The starting design is a 122-residue nanobody that has no settled position on its target, a beta-lactamase-like protein from Enterobacteriaceae. All structures and outcomes here come from a prediction model, and real binding may differ.

Target: MNPEDVTLVLLTHLHTDHVGWNTVWQDDRWVPLFPNARYLCSAKELSRVKNSERYRALWLDSLLPVIEAGQLETVDVATRPRVGGRIDFIPTPGHSPDHAALVLAAGDDYACFSGDLLHSPLQFAHPQWNSAFCGDPRQAEVSRREMMAWGASHHAQWFTGHFAGPSCGWLEKDKQGDYRWREAGKQAADKGNSDE

Starting nanobody: QVQLVESGGGLVQAGGSLRLSCAASGSLLSNAVMGWYRQAPGKQRELVAVITSRGSTNYADSVEGRSTISSDNAKNTVYLQLSSLKPEDTAVYYCNAREPIGGRRGDYDDYWGQGTQVTVSS

Folding the sequences together gives this model.
């Protein structure tokens, strides 16, 4: 896939490690990496970043060039907007004030792109644990628990950004109400070894 | 070496207007981003407005609709027009220039002026 083939870039939130691919250095300035794409993000996240000295460098090198190219659009995440015909922004505030997960629906199948809702599979067993960079730890736990319940009930495939090892899998709720993470591919190897 | 010199501050009544000027001297890259920041006593320095070399502008929510940033490239000068001033706009206003360094994210040369006081009386 060439950069010119990308038509849609969806941002879960506006932190350095999630927006660095928005732009590329060309001819002594930052320009959009995806010249034909619409870039979509939370209106509230964008406002917070553009008003913050803490994020001034990120604004200048990763967002403003996309804005100047006329390629940045905002959404109200609270309304759960659907984009690209089948992808929903789902509010998951906490890590950042208007953080969103992305849910792709294809028939009865669901994929969840969690962004920084989680940083480790251990958080499925310990949803109260948060990364050191979490802005509102209590809100992040609420969002995480709600998304976990939804994902288990819909048998959604999870795609995560920060897990060591495979970054996709499924979340299953046992009879005791505890959540178990099942990595794509690992269950088959474990079954061959451990379960006669 | 880049120097930034602010002028135009002073005392003004609430509802009034001021125009701040920032003259840049020295070797400033054509892709530098110019801006205005302010710091009220006991508060952190905050963004007011930014203008790029291509003329794109960005304003803090607190001054949007009440401010205009502009540039005169022939004079190497950036202006901030403030109107409908409120007592909470009282602050030292600083001119800033940021130059990207070699295409590395987060790497900028920052240049700051000494600041000009704006005081808005009620």
């Amino acid at each position: 896939m060439n950069p010119e083939d990308v038509t849609l870039v969806l941002l879960t939130h506006l932190h350095t490690d999630h927006v660095g691919w928005n732009t590329v250095w060309q001819d002594d300035r930052w320009v959009p990496l995806f010249p034909n794409a619409r870039y979509l993000c939370s209106a509230k996240e964008l406002s917070r970043v553009k008003n913050s000295e803490r994020y001034r460098a990120l604004w200048l090198d990763s967002l403003l060039p996309v804005i100047e190219a006329g390629q940045l659009e905002t959404v109200d995440v609270a309304t759960r907007p659907r984009v690209g015909g089948r992808i929903d922004f789902i509010p998951t505030p906490g890590h950042s004030p208007d953080h969103a997960a992305l849910v792709l629906a294809a028939g009865d199948d669901y994929a969840c792109f969690s962004g920084d809702l989680l940083h480790s599979p251990l958080q499925f067993a310990h949803p109260q644990w948060n990364s050191a960079f979490c802005g509102d730890p209590r809100q992040a736990e609420v969002s995480r628990r709600e998304m976990m319940a939804w994902g288990a009930s819909h048998h959604a495939q999870w795609f995560t950004g920060h897990f060591a090892g495979p970054s996709c899998g499924w979340l299953e709720k046992d009879k005791q109400g505890d959540y178990r993470w099942r990595e794509a591919g690992k269950q088959a190897a474990d079954k061959g070894n451990s379960d006669e | 070496q880049v120097q930034l010199v602010e002028s135009g501050g002073g005392l003004v009544q609430a509802g009034g207007s001021l125009r701040l000027s920032c003259a840049a001297s020295g070797s400033l890259l054509s892709n530098a981003v110019m801006g205005w920041y302010r710091q009220a006593p006991g508060k952190q320095r905050e963004l007011v407005a930014v203008i790029t070399s291509r003329g794109s502008t960005n304003y803090a929510d607190s001054v949007e609709g009440r401010s205009t940033i502009s540039s005169d490239n022939a004079k190497n000068t950036v202006y901030l027009q403030l109107s409908s001033l409120k007592p909470e706009d009282t602050a030292v206003y600083y001119c800033n220039a940021r130059e990207p360094i070699g295409g590395r994210r987060g790497d900028y040369d920052d240049y700051w002026g000494q600041g000009t006081q704006v005081t808005v009386s009620s």

Numbering runs sequentially along each chain, not by an antibody scheme. Each trial makes replacements in the baseline, the best nanobody so far, and is compared with it.

What happens with R54→N + R98→W + R105→Q? These arginines, one in the CDR2 loop and two in CDR3, have no assignable contacts yet. Predicted affinity decreases. The variant has no reliable pose either, so there is no structural explanation.

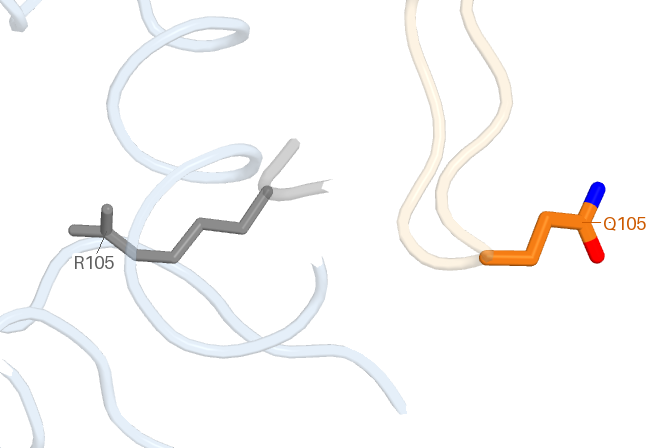
R105→Q, with the old nanobody overlaid on the new pose and no target residue near enough to draw; close-ups show old side chains gray, new ones orange and target residues blue. Here and below, any dashes link polar atoms that lie close in one sampled model; the description keeps to bonds found in a majority of the models.

How about V33→I + S56→T? Each adds a carbon, in CDR1 and CDR2 respectively, where partners are still unknown. This variant is expected to be a stronger binder and becomes the baseline. A pose emerges: I33 rests on target L60, while T56 touches and hydrogen-bonds to target E68. Both plausibly help, one by burying nonpolar surface and the other by offering a hydroxyl to an acid.

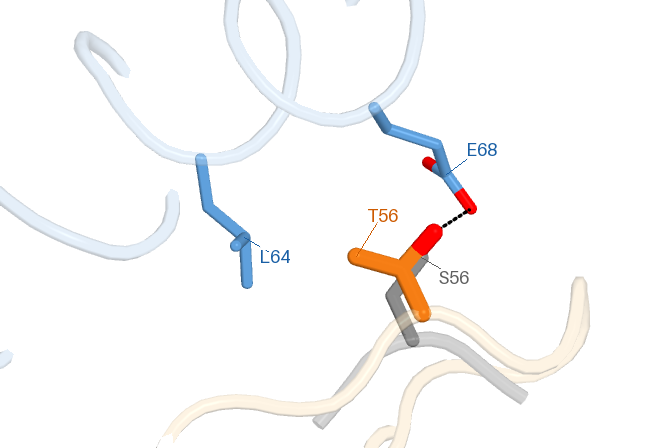
S56→T beside target L64 and E68.

What does T56→K + G103→I do? T56 holds that bond to target E68, and G103 in CDR3 only grazes target W25 and W30. The variant underperforms badly in silico, and its placement becomes uncertain. Lysine could pair with glutamate in principle, but it may be too long here, or isoleucine may restrict a flexible loop.

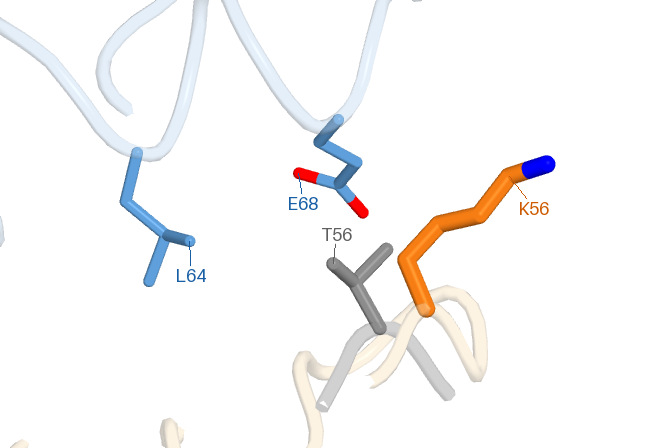
T56→K near target L64 and E68.

Where does N31→L + R104→Y lead? N31 in CDR1 hydrogen-bonds to the backbone of target D28, and R104 in CDR3 brushes target W30. Predicted affinity drops sharply, with no dependable pose left. Leucine's side chain cannot make asparagine's bond, which is one possible cause.

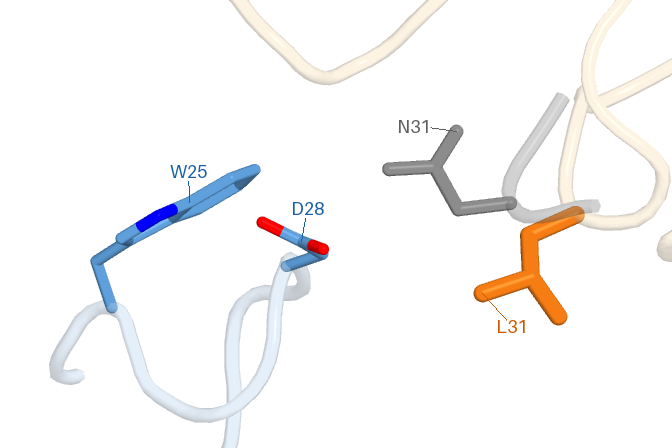
N31→L, overlaid on the earlier pose near target W25 and D28.

And R98→K + E99→S, side by side in CDR3? R98 forms a salt bridge with target E53 and leans on target R56, while E99 has no lasting partner. The result is more likely to bind, by the model, and both replacements are kept. K98 now lies against target L60, and S99 remains unengaged. Moving away from the like-charged target R56 may outweigh the lost bridge, though removing the acid could also matter.

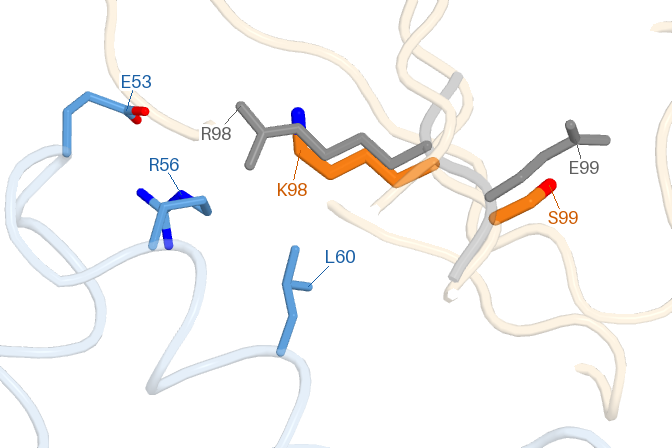
R98→K + E99→S with target E53, R56 and L60.

What comes of N58→M + K98→E + Y108→F? N58 in CDR2 touches target W59, and K98 touches target L60. Y108 in CDR3 covers target A57 and L60 and bonds to the backbone of target D61. A weaker binder is expected. The nanobody docks differently, with M58 on target R56 and A57, E98 on target R54 and Y55, and F108 disengaged. The charge reversal or the missing hydroxyl could have prompted the move.

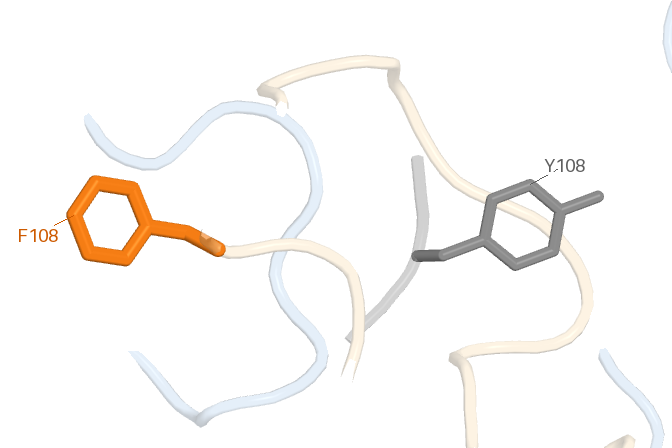
Y108→F, with the old nanobody overlaid on the new pose and no target residue within drawing range.

How does N58→Y + G103→A fare? N58 sits against target W59, with G103 at the fringe of target W25 and W30. It underperforms in silico. Y58 keeps the same partner and A103 settles onto target W25, so the contacts do not explain the decline.

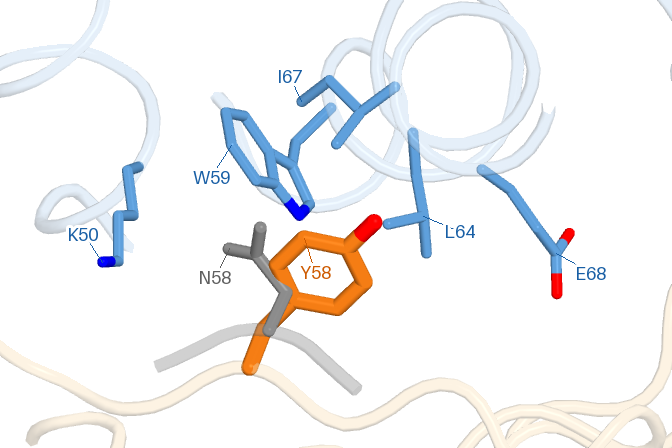
N58→Y among target K50, W59, L64, I67 and E68.

What about T52→R + N58→F + I101→L? T52 in CDR2 touches target L64 and hydrogen-bonds to target E68. N58 meets target W59, and I101 in CDR3 has no regular partner. Predicted affinity decreases. R52 makes a salt bridge with target E68, F58 spreads over target W59, L64 and I67, and L101 stays free. Elsewhere, nanobody Y108 bonds to target D61, but R105 loses its bridge to that residue, and the nanobody's own D61 lets go of target S47. Local gains seem to come at a cost across the interface.

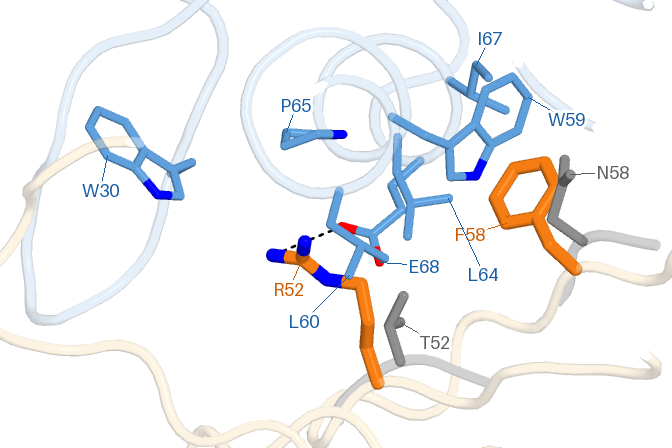
T52→R + N58→F near target W59, L64, I67 and E68.

What follows from L29→P + K98→Y + D107→Y? Of these, only K98 consistently touches the target, at L60. The variant outperforms the baseline by a wide margin in silico and takes its place. Y98 lies across target A57, L60 and D61 and hydrogen-bonds to the last of these. Nanobody N58 and N96 gain bonds to target K50 and R56 respectively, while nanobody D61 releases target K50 and N51. A ring tipped with a hydroxyl plausibly suits this nonpolar patch edged by an acid. P29 and Y107 make no persistent contacts, but could help by shaping their loops.

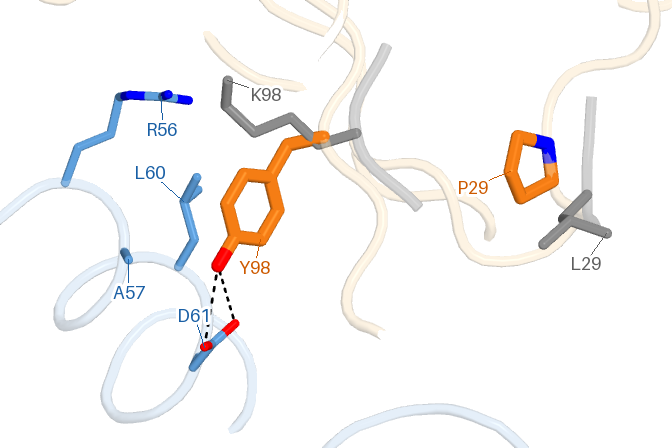
K98→Y + L29→P, with target R56, A57, L60 and D61.

What is the effect of Y98→T + G103→V? Y98 spans target A57, L60 and D61, while G103 skims target W25 and W30. The variant is far less likely to bind, by the model, and cannot be placed with confidence. Threonine keeps a hydroxyl but probably lacks the reach, and valine may hamper the loop.

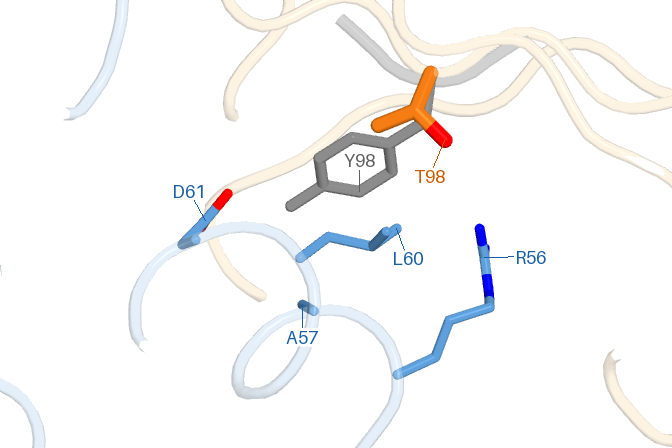
Y98→T, overlaid on the earlier pose by target R56, A57, L60 and D61.

How does Y98→Q + P100→I + D110→S turn out? Besides Y98's patch, this involves CDR3's P100, resting on target W25 and W30, and D110, salt-bridged to target R56. Predicted affinity falls steeply. Q98 touches target R56 and L60 but misses target D61, I100 trades target W30 for L60, and S110 loses the bridge. Nanobody R105 and G106 pick up target D61, apparently too little to compensate.

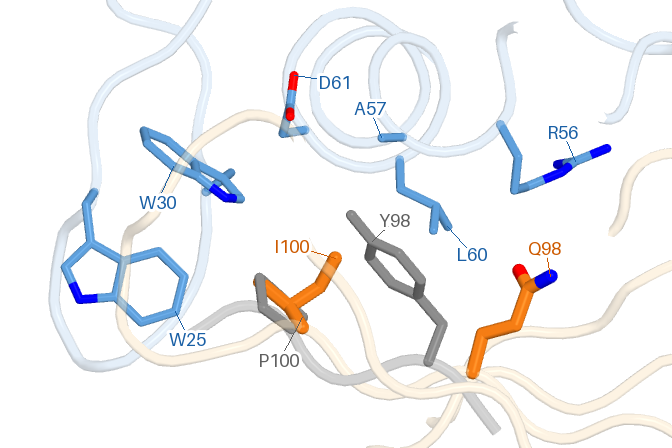
Y98→Q + P100→I with target W25, W30, R56, L60 and D61.

What if Y98→R + S99→E restores the original pair? Y98 bonds to target D61, and S99 has no stable contact. A much weaker binder is expected, with no clear pose. This pair did allow a pose before P29 and Y107 arrived, so its effect may depend on the surrounding loops.

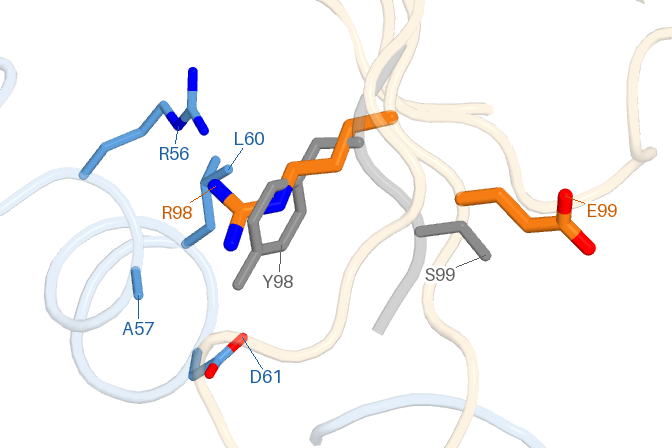
Y98→R + S99→E by target R56, A57, L60 and D61.

And R54→N + Y98→P? R54 touches target E68 and the like-charged target R29, while Y98 covers target A57, L60 and D61. The variant underperforms severely in silico and has no trustworthy placement. Any relief from charge repulsion is probably outweighed, since proline removes the aromatic ring and constrains the backbone.

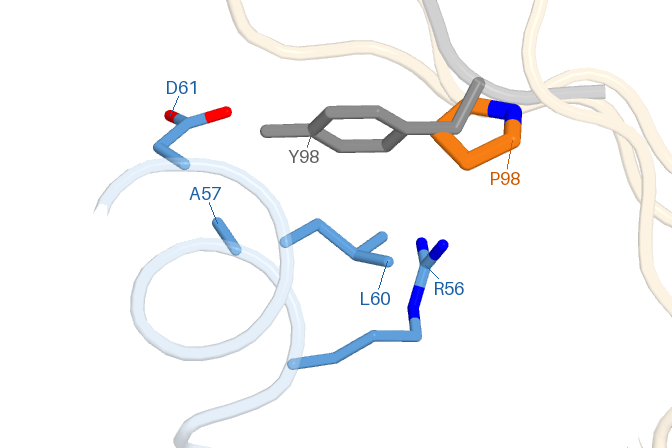
Y98→P, overlaid on the earlier pose near target R56, A57, L60 and D61.

What does V50→I + Y98→L bring? V50 in CDR2 rests on target L64, and Y98 on target A57, L60 and D61. Predicted affinity decreases greatly. I50 keeps its partner, but L98 reaches only target L60, and new contacts elsewhere do not make up the difference. Nonpolar bulk at 98 appears insufficient.

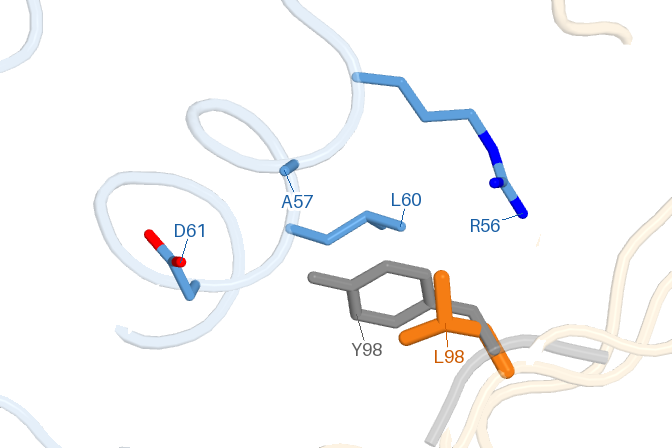
Y98→L beside target R56, A57, L60 and D61.

How about R54→E + N58→R in CDR2? R54 lies against target R29 and E68, while N58 bonds to target K50 and touches target W59. By the model, binding becomes much less likely. E54 hardly reaches target R29, despite their opposite charges, and leaves target E68. R58 touches target I67 but puts a positive charge beside target K50, probably turning a bond into a repulsion.

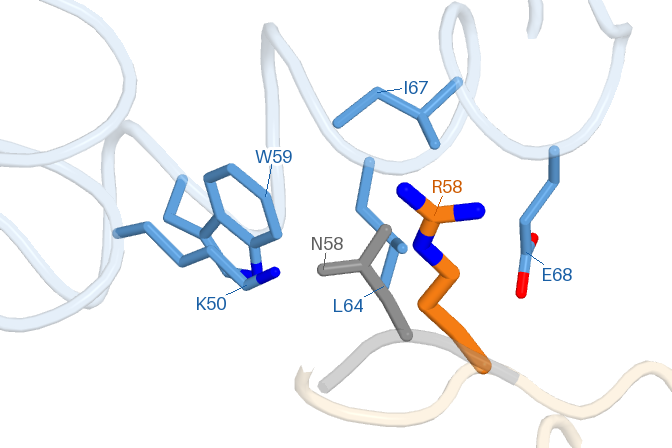
N58→R with target K50, W59, L64, I67 and E68.

Where does Y98→F + R104→G lead? Y98's hydroxyl can supply its bond to target D61, and R104 makes glancing contact with target W30. The variant is expected to be a far weaker binder, with its pose unresolved. Phenylalanine keeps the ring, which suggests the hydroxyl matters, although glycine may also loosen CDR3.

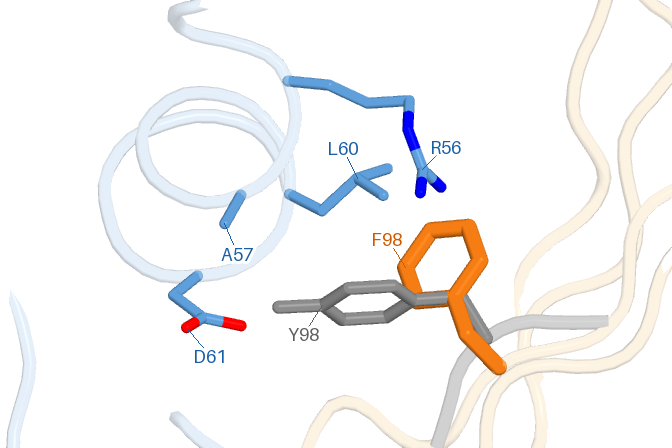
Y98→F, overlaid on the earlier pose with target R56, A57, L60 and D61.

What happens with N31→I + N96→E? N31 bonds to the backbone of target D28, and N96 in CDR3 bonds to target R56. Predicted affinity decreases substantially. E96 forms a salt bridge with target R56, but I31 disengages and the pose shifts, breaking N58's bond to target K50 and V50's contact with target L64. One new charge pair seems a poor exchange for the former fit.

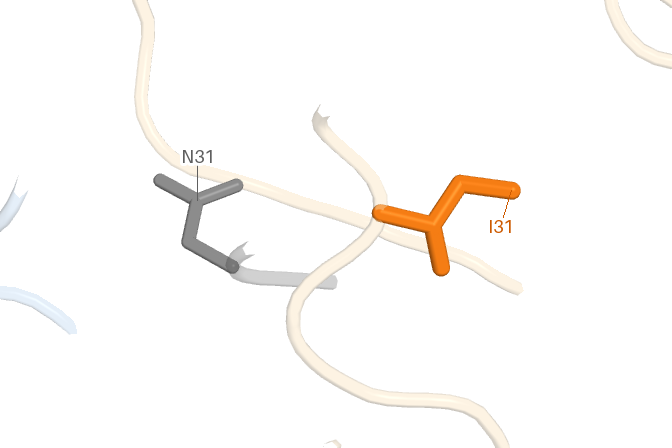
N31→I, with the old nanobody overlaid on the new pose and no target residue close enough to show.

The best design overall comes from the ninth trial and differs from the start by L29→P + V33→I + S56→T + R98→Y + E99→S + D107→Y. It is expected to be a much stronger binder than the start, with moderate confidence in its modelled interface.

Final nanobody: QVQLVESGGGLVQAGGSLRLSCAASGSLPSNAIMGWYRQAPGKQRELVAVITSRGTTNYADSVEGRSTISSDNAKNTVYLQLSSLKPEDTAVYYCNAYSPIGGRRGYYDDYWGQGTQVTVSS

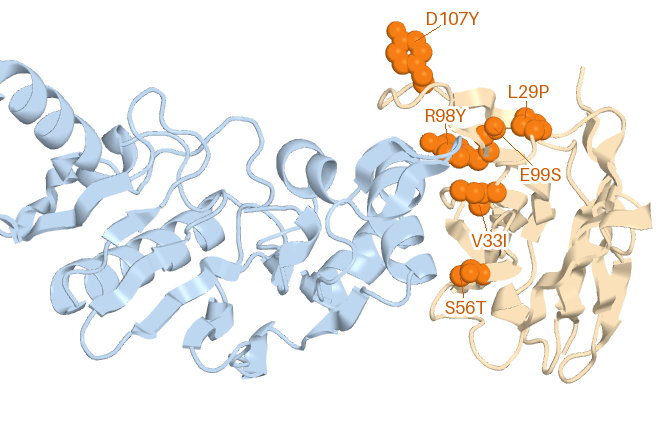
The final complex, with the target pale blue, the nanobody pale orange and side chains that differ from the start as orange spheres.

Replacements always came in groups, so single-position lessons are inferences. The predictions favor covering the target's helical stretch from R56 to E68, most consistently with tyrosine at nanobody position 98, which offers a ring to target A57 and L60 and a hydroxyl to target D61. Nonpolar I33 and V50 cover target L60 and L64, compact T52 and T56 meet target E68, and P100 rests on target W25 and W30.

Around this core, the model favors neutral hydrogen-bonding asparagines at 31, 58 and 96, facing target D28, K50 and R56. Nanobody D110 supplies an acid for target R56, flanked by framework Y37 and W112, while R105 bonds to target G20, T23 and S62. The predictions argue against giving up Y98, enlarging G103, making position 31 nonpolar, or putting long positive side chains at 52, 56 or 58. A new salt bridge that disturbs the other contacts is not expected to pay off.